# Nanobody design review: DNA gyrase subunit A

The target is DNA gyrase subunit A from Kineosporia, possibly a single domain of it.

Target sequence: MNETDIAEARQRLHILRGFEVAMSRRDEVFETVEAAADADEARTKLSERFDLSEHQAQAVLSLQISQWSTGMREWRTAEIARCEELLKGADPA

Starting nanobody, numbered sequentially along the chain: QVQLVESGGGLVQAGGSLRLSCAASGSISSFDVMGWYRQAPGKQRDFLAVIFEDGSAYYADSVKGRFTISRDNAKNTAYLQMNSLKVEDTAVYYCAASAYRDGNIIYWGQGTQVTVSS

In silico complex, binder last:
Amino acid sequence: MNETDIAEARQRLHILRGFEVAMSRRDEVFETVEAAADADEARTKLSERFDLSEHQAQAVLSLQISQWSTGMREWRTAEIARCEELLKGADPA
Amino acid sequence: QVQLVESGGGLVQAGGSLRLSCAASGSISSFDVMGWYRQAPGKQRDFLAVIFEDGSAYYADSVKGRFTISRDNAKNTAYLQMNSLKVEDTAVYYCAASAYRDGNIIYWGQGTQVTVSS
Repeated sequence: MNETDIAEARQRLHILRGFEVAMSRRDEVFETVEAAADADEARTKLSERFDLSEHQAQAVLSLQISQWSTGMREWRTAEIARCEELLKGADPA
Repeated sequence: QVQLVESGGGLVQAGGSLRLSCAASGSISSFDVMGWYRQAPGKQRDFLAVIFEDGSAYYADSVKGRFTISRDNAKNTAYLQMNSLKVEDTAVYYCAASAYRDGNIIYWGQGTQVTVSS
């Protein structure tokens, strides 16, 4: 495991955590986006309302509608487990 | 611009084996995650397995020990080895793939039919 793989795992896990927040409040997410005049305003409103980083908010906006299906939860769970396993090997304590 | 094509489906007797392939083509030369789902008639599409670029694999409990996912990164292809097949494994099997740099888009194949007869 090199530092590049660790940095990538941290970045990916950060994004996946944003997806979990958004998925847990999906009605509010779509309400927020519907009320925004454009994508830049939607990103800002998502970041503020859900306490997401700009990268997380952008990633939420970029999700395909099909990825909100319950079948994609297991895909995301596998990705999270993979990222956590990689970071466990790198964690000094 | 990205196309996933499944192959290897067909009719097999219970207890038998099949190997599915998913060949990816188009503008993406490598995927961070490739995976398999299936959908039986009248049911929702079920997760089966994913494999990461380094070969790490994660499985649904229902197929652990019977199915093995693998990949050939040079061919941009994923495989699903299915052993000890049961009638309940009858479904359309779908390949999926994602590259993180591509905005978290998940690409889907059109599916291949697997029919397990008793």

Every structure and binding effect described here is a computed prediction, not a measurement.

## Step 1: Val33 to Phe and Asp54 to Glu

The starting nanobody is the first baseline. Its Val33, in CDR1, rests against target Trp75 and Glu79, while its Asp54, in CDR2, forms a salt bridge with target Arg82.

It seems that this pair, placed in the baseline, is highly unfavorable to predicted binding. No reliable bound arrangement emerges. Phenylalanine may be too large for the space beside Trp75, but the two effects cannot be separated.

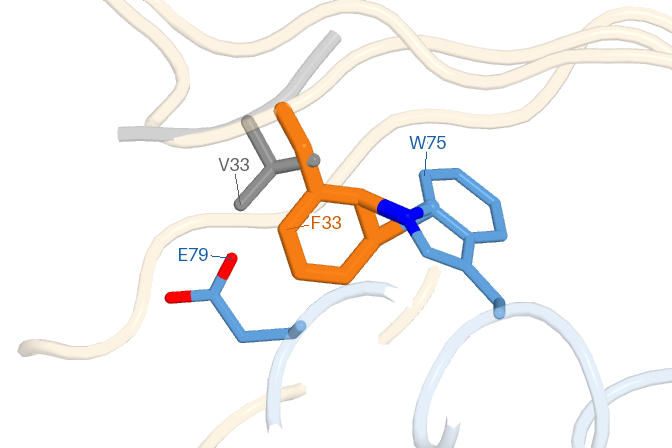
Val33 to Phe, with the old side chain in gray, the new one in orange, and target Trp75 and Glu79 in blue. The close-ups each come from a single predicted structure, whose polar contacts are dashed; the description keeps to bonds found in a majority of the models.

## Step 2: Met34 to Asp

Binder Met34, in CDR1, only grazes target Trp75.

Per the model, aspartate here probably lowers affinity sharply, and the binder's placement becomes uncertain. Losing so marginal a contact does not explain this. The position usually points into a nanobody's core, where a charge could disturb the fold.

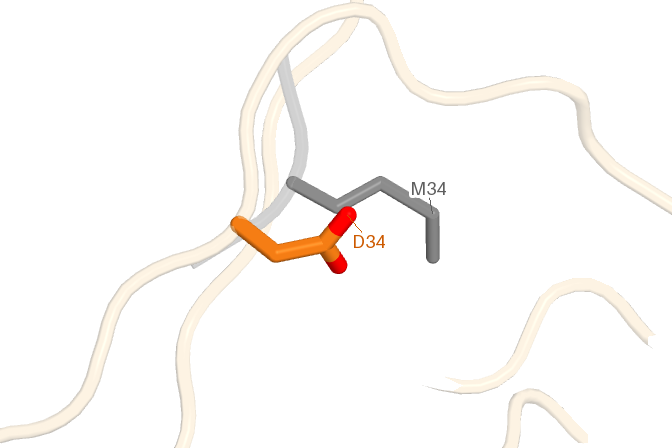
Met34 to Asp, with no target residue near enough to show.

## Step 3: Tyr100 to His

Binder Tyr100, in CDR3, lies against target Arg12 and Glu79 and hydrogen bonds to the latter.

With histidine in place, the binder is predicted to bind about as well, and the baseline stays. His100 hydrogen bonds to both target residues and still leans on Arg12, so a smaller polar ring appears able to do much the same job.

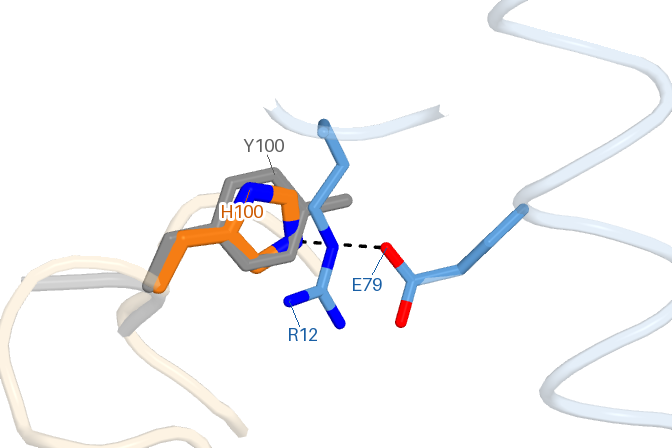
Tyr100 to His beside target Arg12 and Glu79.

## Step 4: Phe52 to Arg and Asp54 to Asn

In the binder's CDR2, Phe52 covers target Ala78, Glu79 and Arg82, and Asp54 pairs with that same arginine.

Carrying both substitutions, the binder is expected to attach far less firmly, with no dependable position on the target. Replacing an aromatic face with a positive charge beside Arg82, while removing a nearby acid, may cost packing and add repulsion.

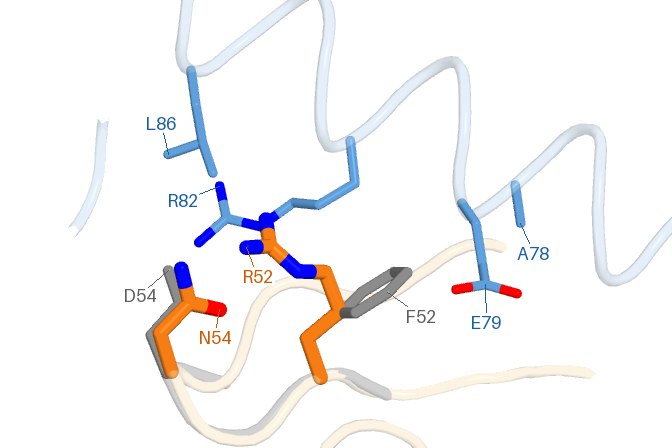
Phe52 to Arg and Asp54 to Asn, overlaid on the baseline pose near target Ala78, Glu79, Arg82 and Leu86.

## Step 5: Met34 to Ile and Asp54 to Trp

Binder Met34 has only glancing contact with target Trp75, whereas binder Asp54 makes the salt bridge to target Arg82.

With both substitutions present, the binder's predicted hold loosens greatly, and no trustworthy complex results. A branched residue might fit the core poorly, or tryptophan might crowd the interface, but neither is tested alone.

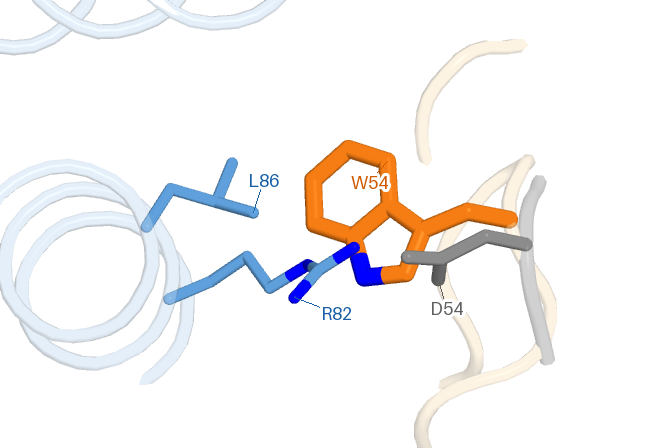
Asp54 to Trp, overlaid on the baseline pose near target Arg82 and Leu86.

## Step 6: Asp54 to Glu and Ile106 to Glu

Binder Asp54 pairs with target Arg82. Ile106, in CDR3, nestles against target Gln67, Met72 and Trp75, and its backbone hydrogen bonds to target Gln64.

In the baseline, these two glutamates seem very unfavorable to modelled binding, leaving no credible pose. Burying a charge against methionine and tryptophan is a likely penalty, although the longer acid at position 54 may contribute.

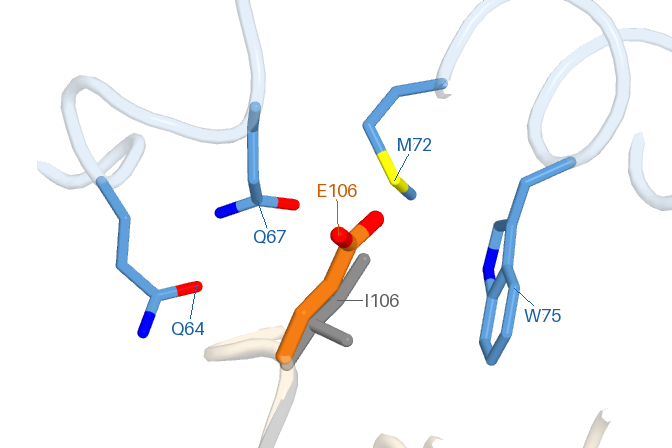
Ile106 to Glu, overlaid on the baseline pose among target Gln64, Gln67, Met72 and Trp75.

## Step 7: Ala99 to Ser

Binder Ala99, in CDR3, has no lasting contact with the target.

Per the model, serine probably leaves affinity about the same, and it is not kept. Ser99 makes no steady contact either, which may explain the indifference. Binder Tyr58 gains a hydrogen bond to the backbone of target Arg82, without evident benefit.

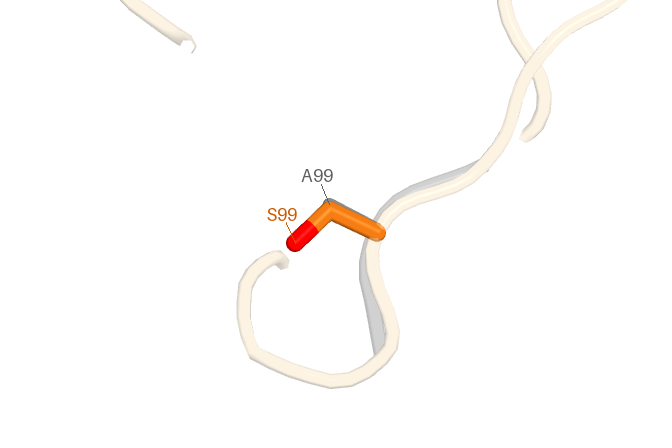
Ala99 to Ser, with no target residue within drawing range.

## Step 8: Asp54 to Arg and Asn104 to Glu

Binder Asp54 bridges to target Arg82. Asn104, in CDR3, hydrogen bonds to target Arg12, touches target Phe19 and bonds through its backbone to target Gln67.

With this pair in place, the binder is predicted to bind better, and both substitutions enter the baseline. Glu104 forms a salt bridge with Arg12, keeps the Phe19 and Gln67 contacts, and adds packing against target Ser62 and Leu63. Arg54 finds a different salt bridge partner, target Asp5, and binder Tyr58 bonds to the backbone of Arg82. Both new residues meet an opposite charge, so either or both could supply the gain.

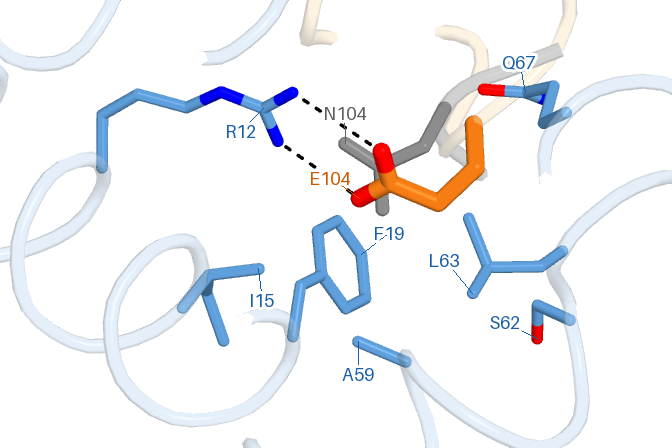
Asn104 to Glu among target residues including Arg12, Phe19, Ser62, Leu63 and Gln67.

## Step 9: Ser56 to Lys and Ile105 to Leu

In the new baseline, Ser56 of CDR2 just brushes target Arg82, and Ile105 of CDR3 just brushes target Gln64.

Carrying both substitutions, the binder is expected to attach about as firmly, so neither is retained. Lys56 lies along target Arg82 and Glu85, forming a salt bridge with the latter, and Leu105 settles against Gln64. These contacts may be too exposed to water to add much.

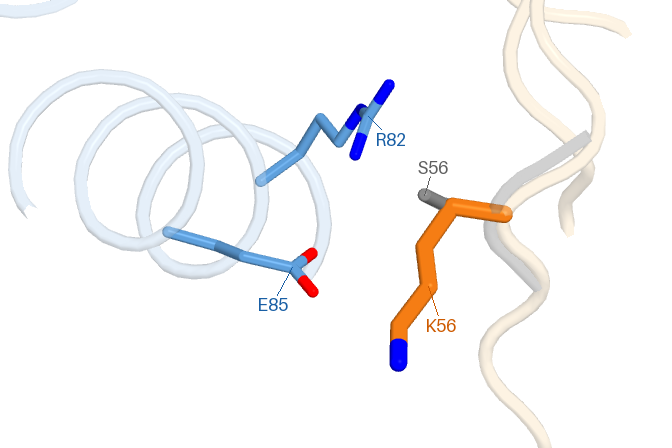
Ser56 to Lys beside target Arg82 and Glu85.

## Step 10: Ile106 to Trp

Binder Ile106 fits against target Gln67, Met72 and Trp75, with its backbone bonded to target Gln64.

Once tryptophan is present, the binder's computed hold loosens drastically, and it cannot be placed with confidence. The side chain remains hydrophobic, so the likely problem is an indole ring too bulky for this site.

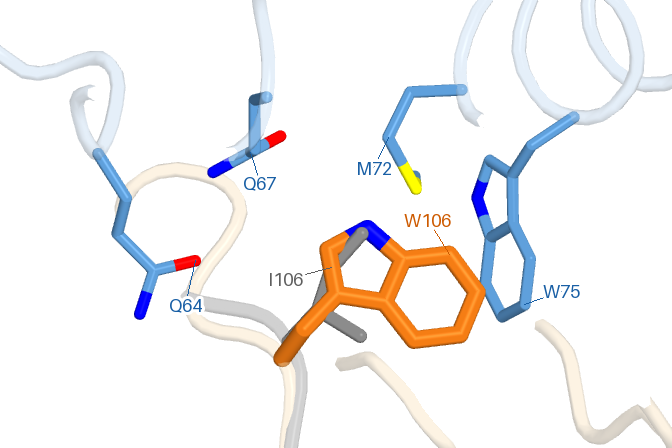
Ile106 to Trp, overlaid on the baseline pose among target Gln64, Gln67, Met72 and Trp75.

## Step 11: Arg54 to Tyr and Ser98 to Ala

Binder Arg54 pairs with target Asp5, while Ser98, in CDR3, scarcely reaches target Trp75.

It seems that these substitutions are inconsequential for predicted binding, and the baseline stands. Tyr54 gives up the salt bridge and only skims target Arg82, while Ala98 stays marginal. Binder Phe47 picks up target Trp75, and binder Glu104 picks up target Ala59. The Asp5 bridge thus looks dispensable, hinting that Glu104 matters more in step 8.

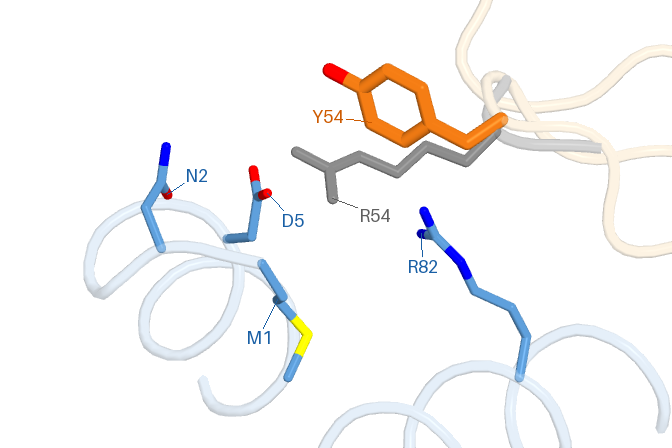
Arg54 to Tyr near target Met1, Asn2, Asp5 and Arg82.

## Step 12: Val33 to Tyr and Phe52 to Asp

Binder Val33 touches target Trp75, and binder Phe52 spans Ala78, Glu79 and Arg82 on the same target helix.

Per the model, the pair probably cuts affinity severely, and no convincing pose remains. Tyrosine may crowd Trp75, while aspartate removes aromatic packing and brings like charge toward Glu79. This echoes steps 1 and 4, though neither position is isolated.

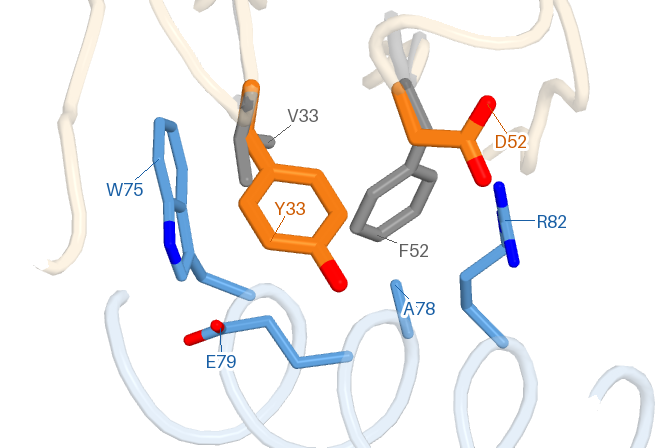
Val33 to Tyr and Phe52 to Asp, overlaid on the baseline pose by target Trp75, Ala78, Glu79 and Arg82.

## Step 13: Tyr100 to Phe and Ile106 to Val

Binder Tyr100 contacts target Arg12 and hydrogen bonds to target Glu79. The side chain of binder Ile106 meets target Gln67, Met72 and Trp75.

With both in place, the binder is predicted to bind far worse. Phe100 keeps its packing but loses the hydrogen bond. Val106 keeps Gln67 and the backbone bond to target Gln64, yet no longer reaches Met72 or Trp75. Binder Glu104 also loses target Ser62. Either small deletion, a hydroxyl or a single carbon, could be responsible.

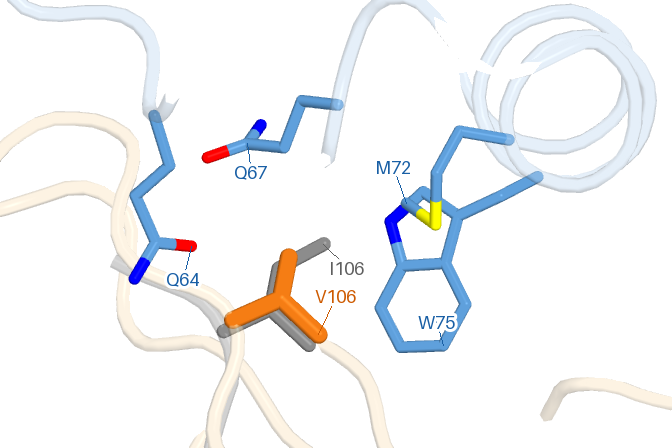
Ile106 to Val with target Gln64, Gln67, Met72 and Trp75.

## Step 14: Ile105 to Asp

Binder Ile105 makes only faint contact with Gln64, in a target loop.

Carrying aspartate here, the binder is expected to attach more firmly, and the substitution joins the baseline. Asp105 sits against Gln64, binder Ser56 gains a hydrogen bond to target Arg82, and binder Glu104 trades target Leu63 for Ala59. A small polar residue may suit this polar spot better than isoleucine or leucine, but Asp105 forms no salt bridge and the contacts explain the gain only partly.

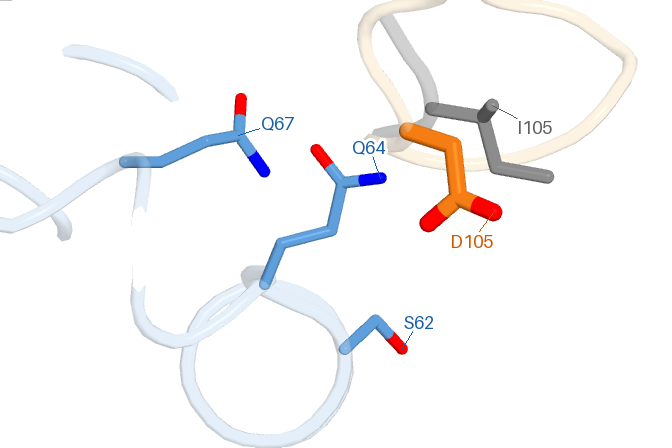
Ile105 to Asp near target Ser62, Gln64 and Gln67.

## Step 15: Ser56 to Asp

Binder Ser56 now rests against target Arg82 and hydrogen bonds to it.

With aspartate present, the binder's predicted hold stays about the same, so serine remains. Asp56 forms a salt bridge with Arg82 and binder Phe47 gains target Trp75, but binder Tyr58 loses a hydrogen bond to target Glu85. The changes may simply cancel.

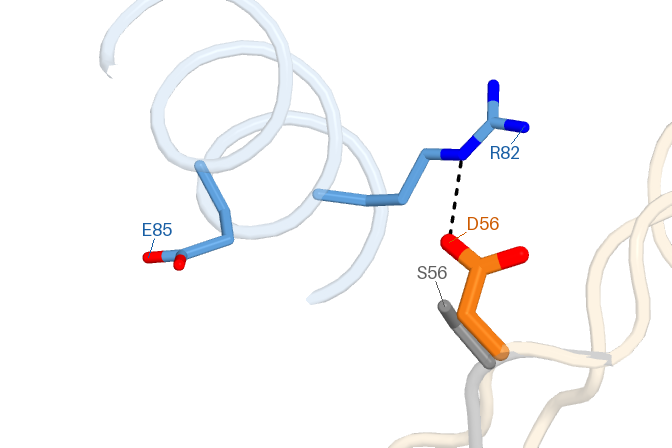
Ser56 to Asp beside target Arg82 and Glu85.

## Step 16: Ile106 to Gln

Binder Ile106 still contacts target Gln67, Met72 and Trp75 and bonds through its backbone to target Gln64.

Placed in the baseline, glutamine seems unfavorable to computed binding. Gln106 retains only the backbone bond and the Met72 contact. Binder Ser56 lets go of target Arg82, and binder Asp105 of Gln64. A polar amide probably fills this largely hydrophobic site less well.

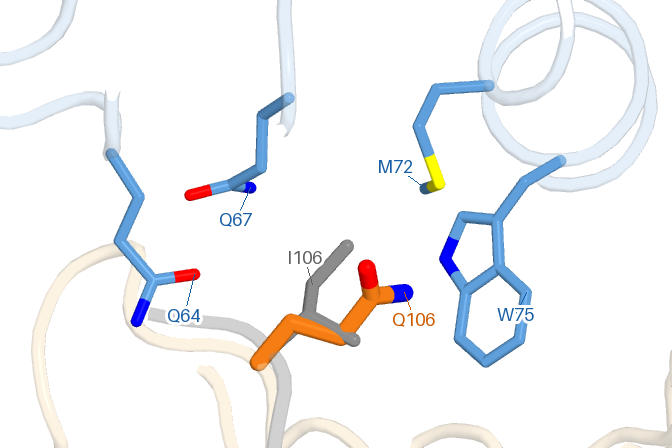
Ile106 to Gln with target Gln64, Gln67, Met72 and Trp75.

## Step 17: Ala97 to Pro

Binder Ala97, near the start of CDR3, lightly touches target Trp75.

Per the model, proline probably lowers affinity greatly. The backbone of Pro97 hydrogen bonds to Trp75, but the binder sits differently on the target. Proline's rigid ring and missing amide hydrogen may distort the base of the loop.

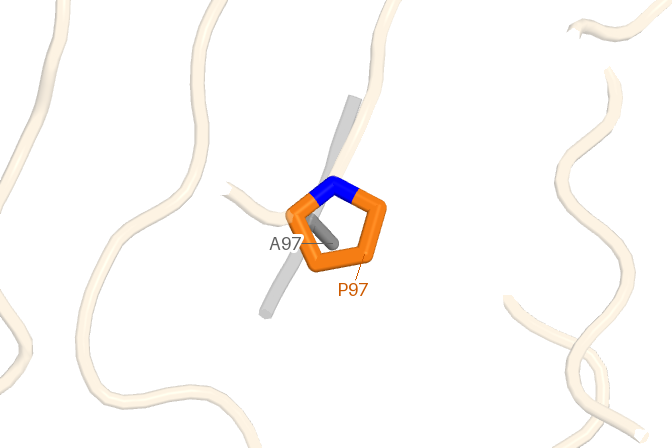
Ala97 to Pro, with the baseline binder overlaid on the variant's pose and no target residue near enough to show.

## The final design and what the target wants

The best predicted design is the baseline from step 14, carrying Asp54 to Arg, Asn104 to Glu and Ile105 to Asp.

Final sequence: QVQLVESGGGLVQAGGSLRLSCAASGSISSFDVMGWYRQAPGKQRDFLAVIFERGSAYYADSVKGRFTISRDNAKNTAYLQMNSLKVEDTAVYYCAASAYRDGEDIYWGQGTQVTVSS

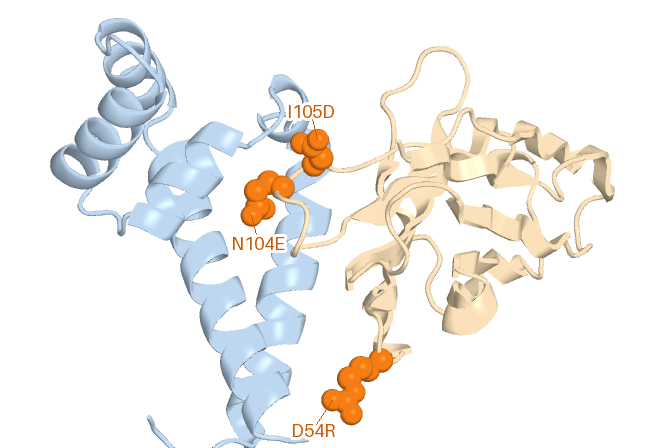
The final complex, with the target in pale blue, the binder in pale orange and side chains that differ from the start as orange spheres.

The predictions favor a closely fitted hydrophobic surface around target Trp75, supplied by binder Val33, Tyr37, Val50, Ala96 and Ile106. Isoleucine is preferred at 106: tryptophan and glutamine each fare worse alone, as do valine and glutamate in pairs. Along the same target helix, the binder's aromatic Phe47, Phe52 and Tyr58 cover the face from Glu74 to Arg82.

Around this center, the predictions favor polar side chains in CDR3: glutamate at 104 facing target Arg12, aspartate at 105 beside target Gln64, and a hydrogen-bonding ring, tyrosine or histidine, at 100 facing target Glu79. Binder positions 54 and 56 allow some variety, and a salt bridge from 56 brings no clear predicted gain.

The predictions argue against aspartate at binder position 34 and proline at 97. On the weaker evidence of paired substitutions, they also discourage a large ring at 33 and a charge at 52.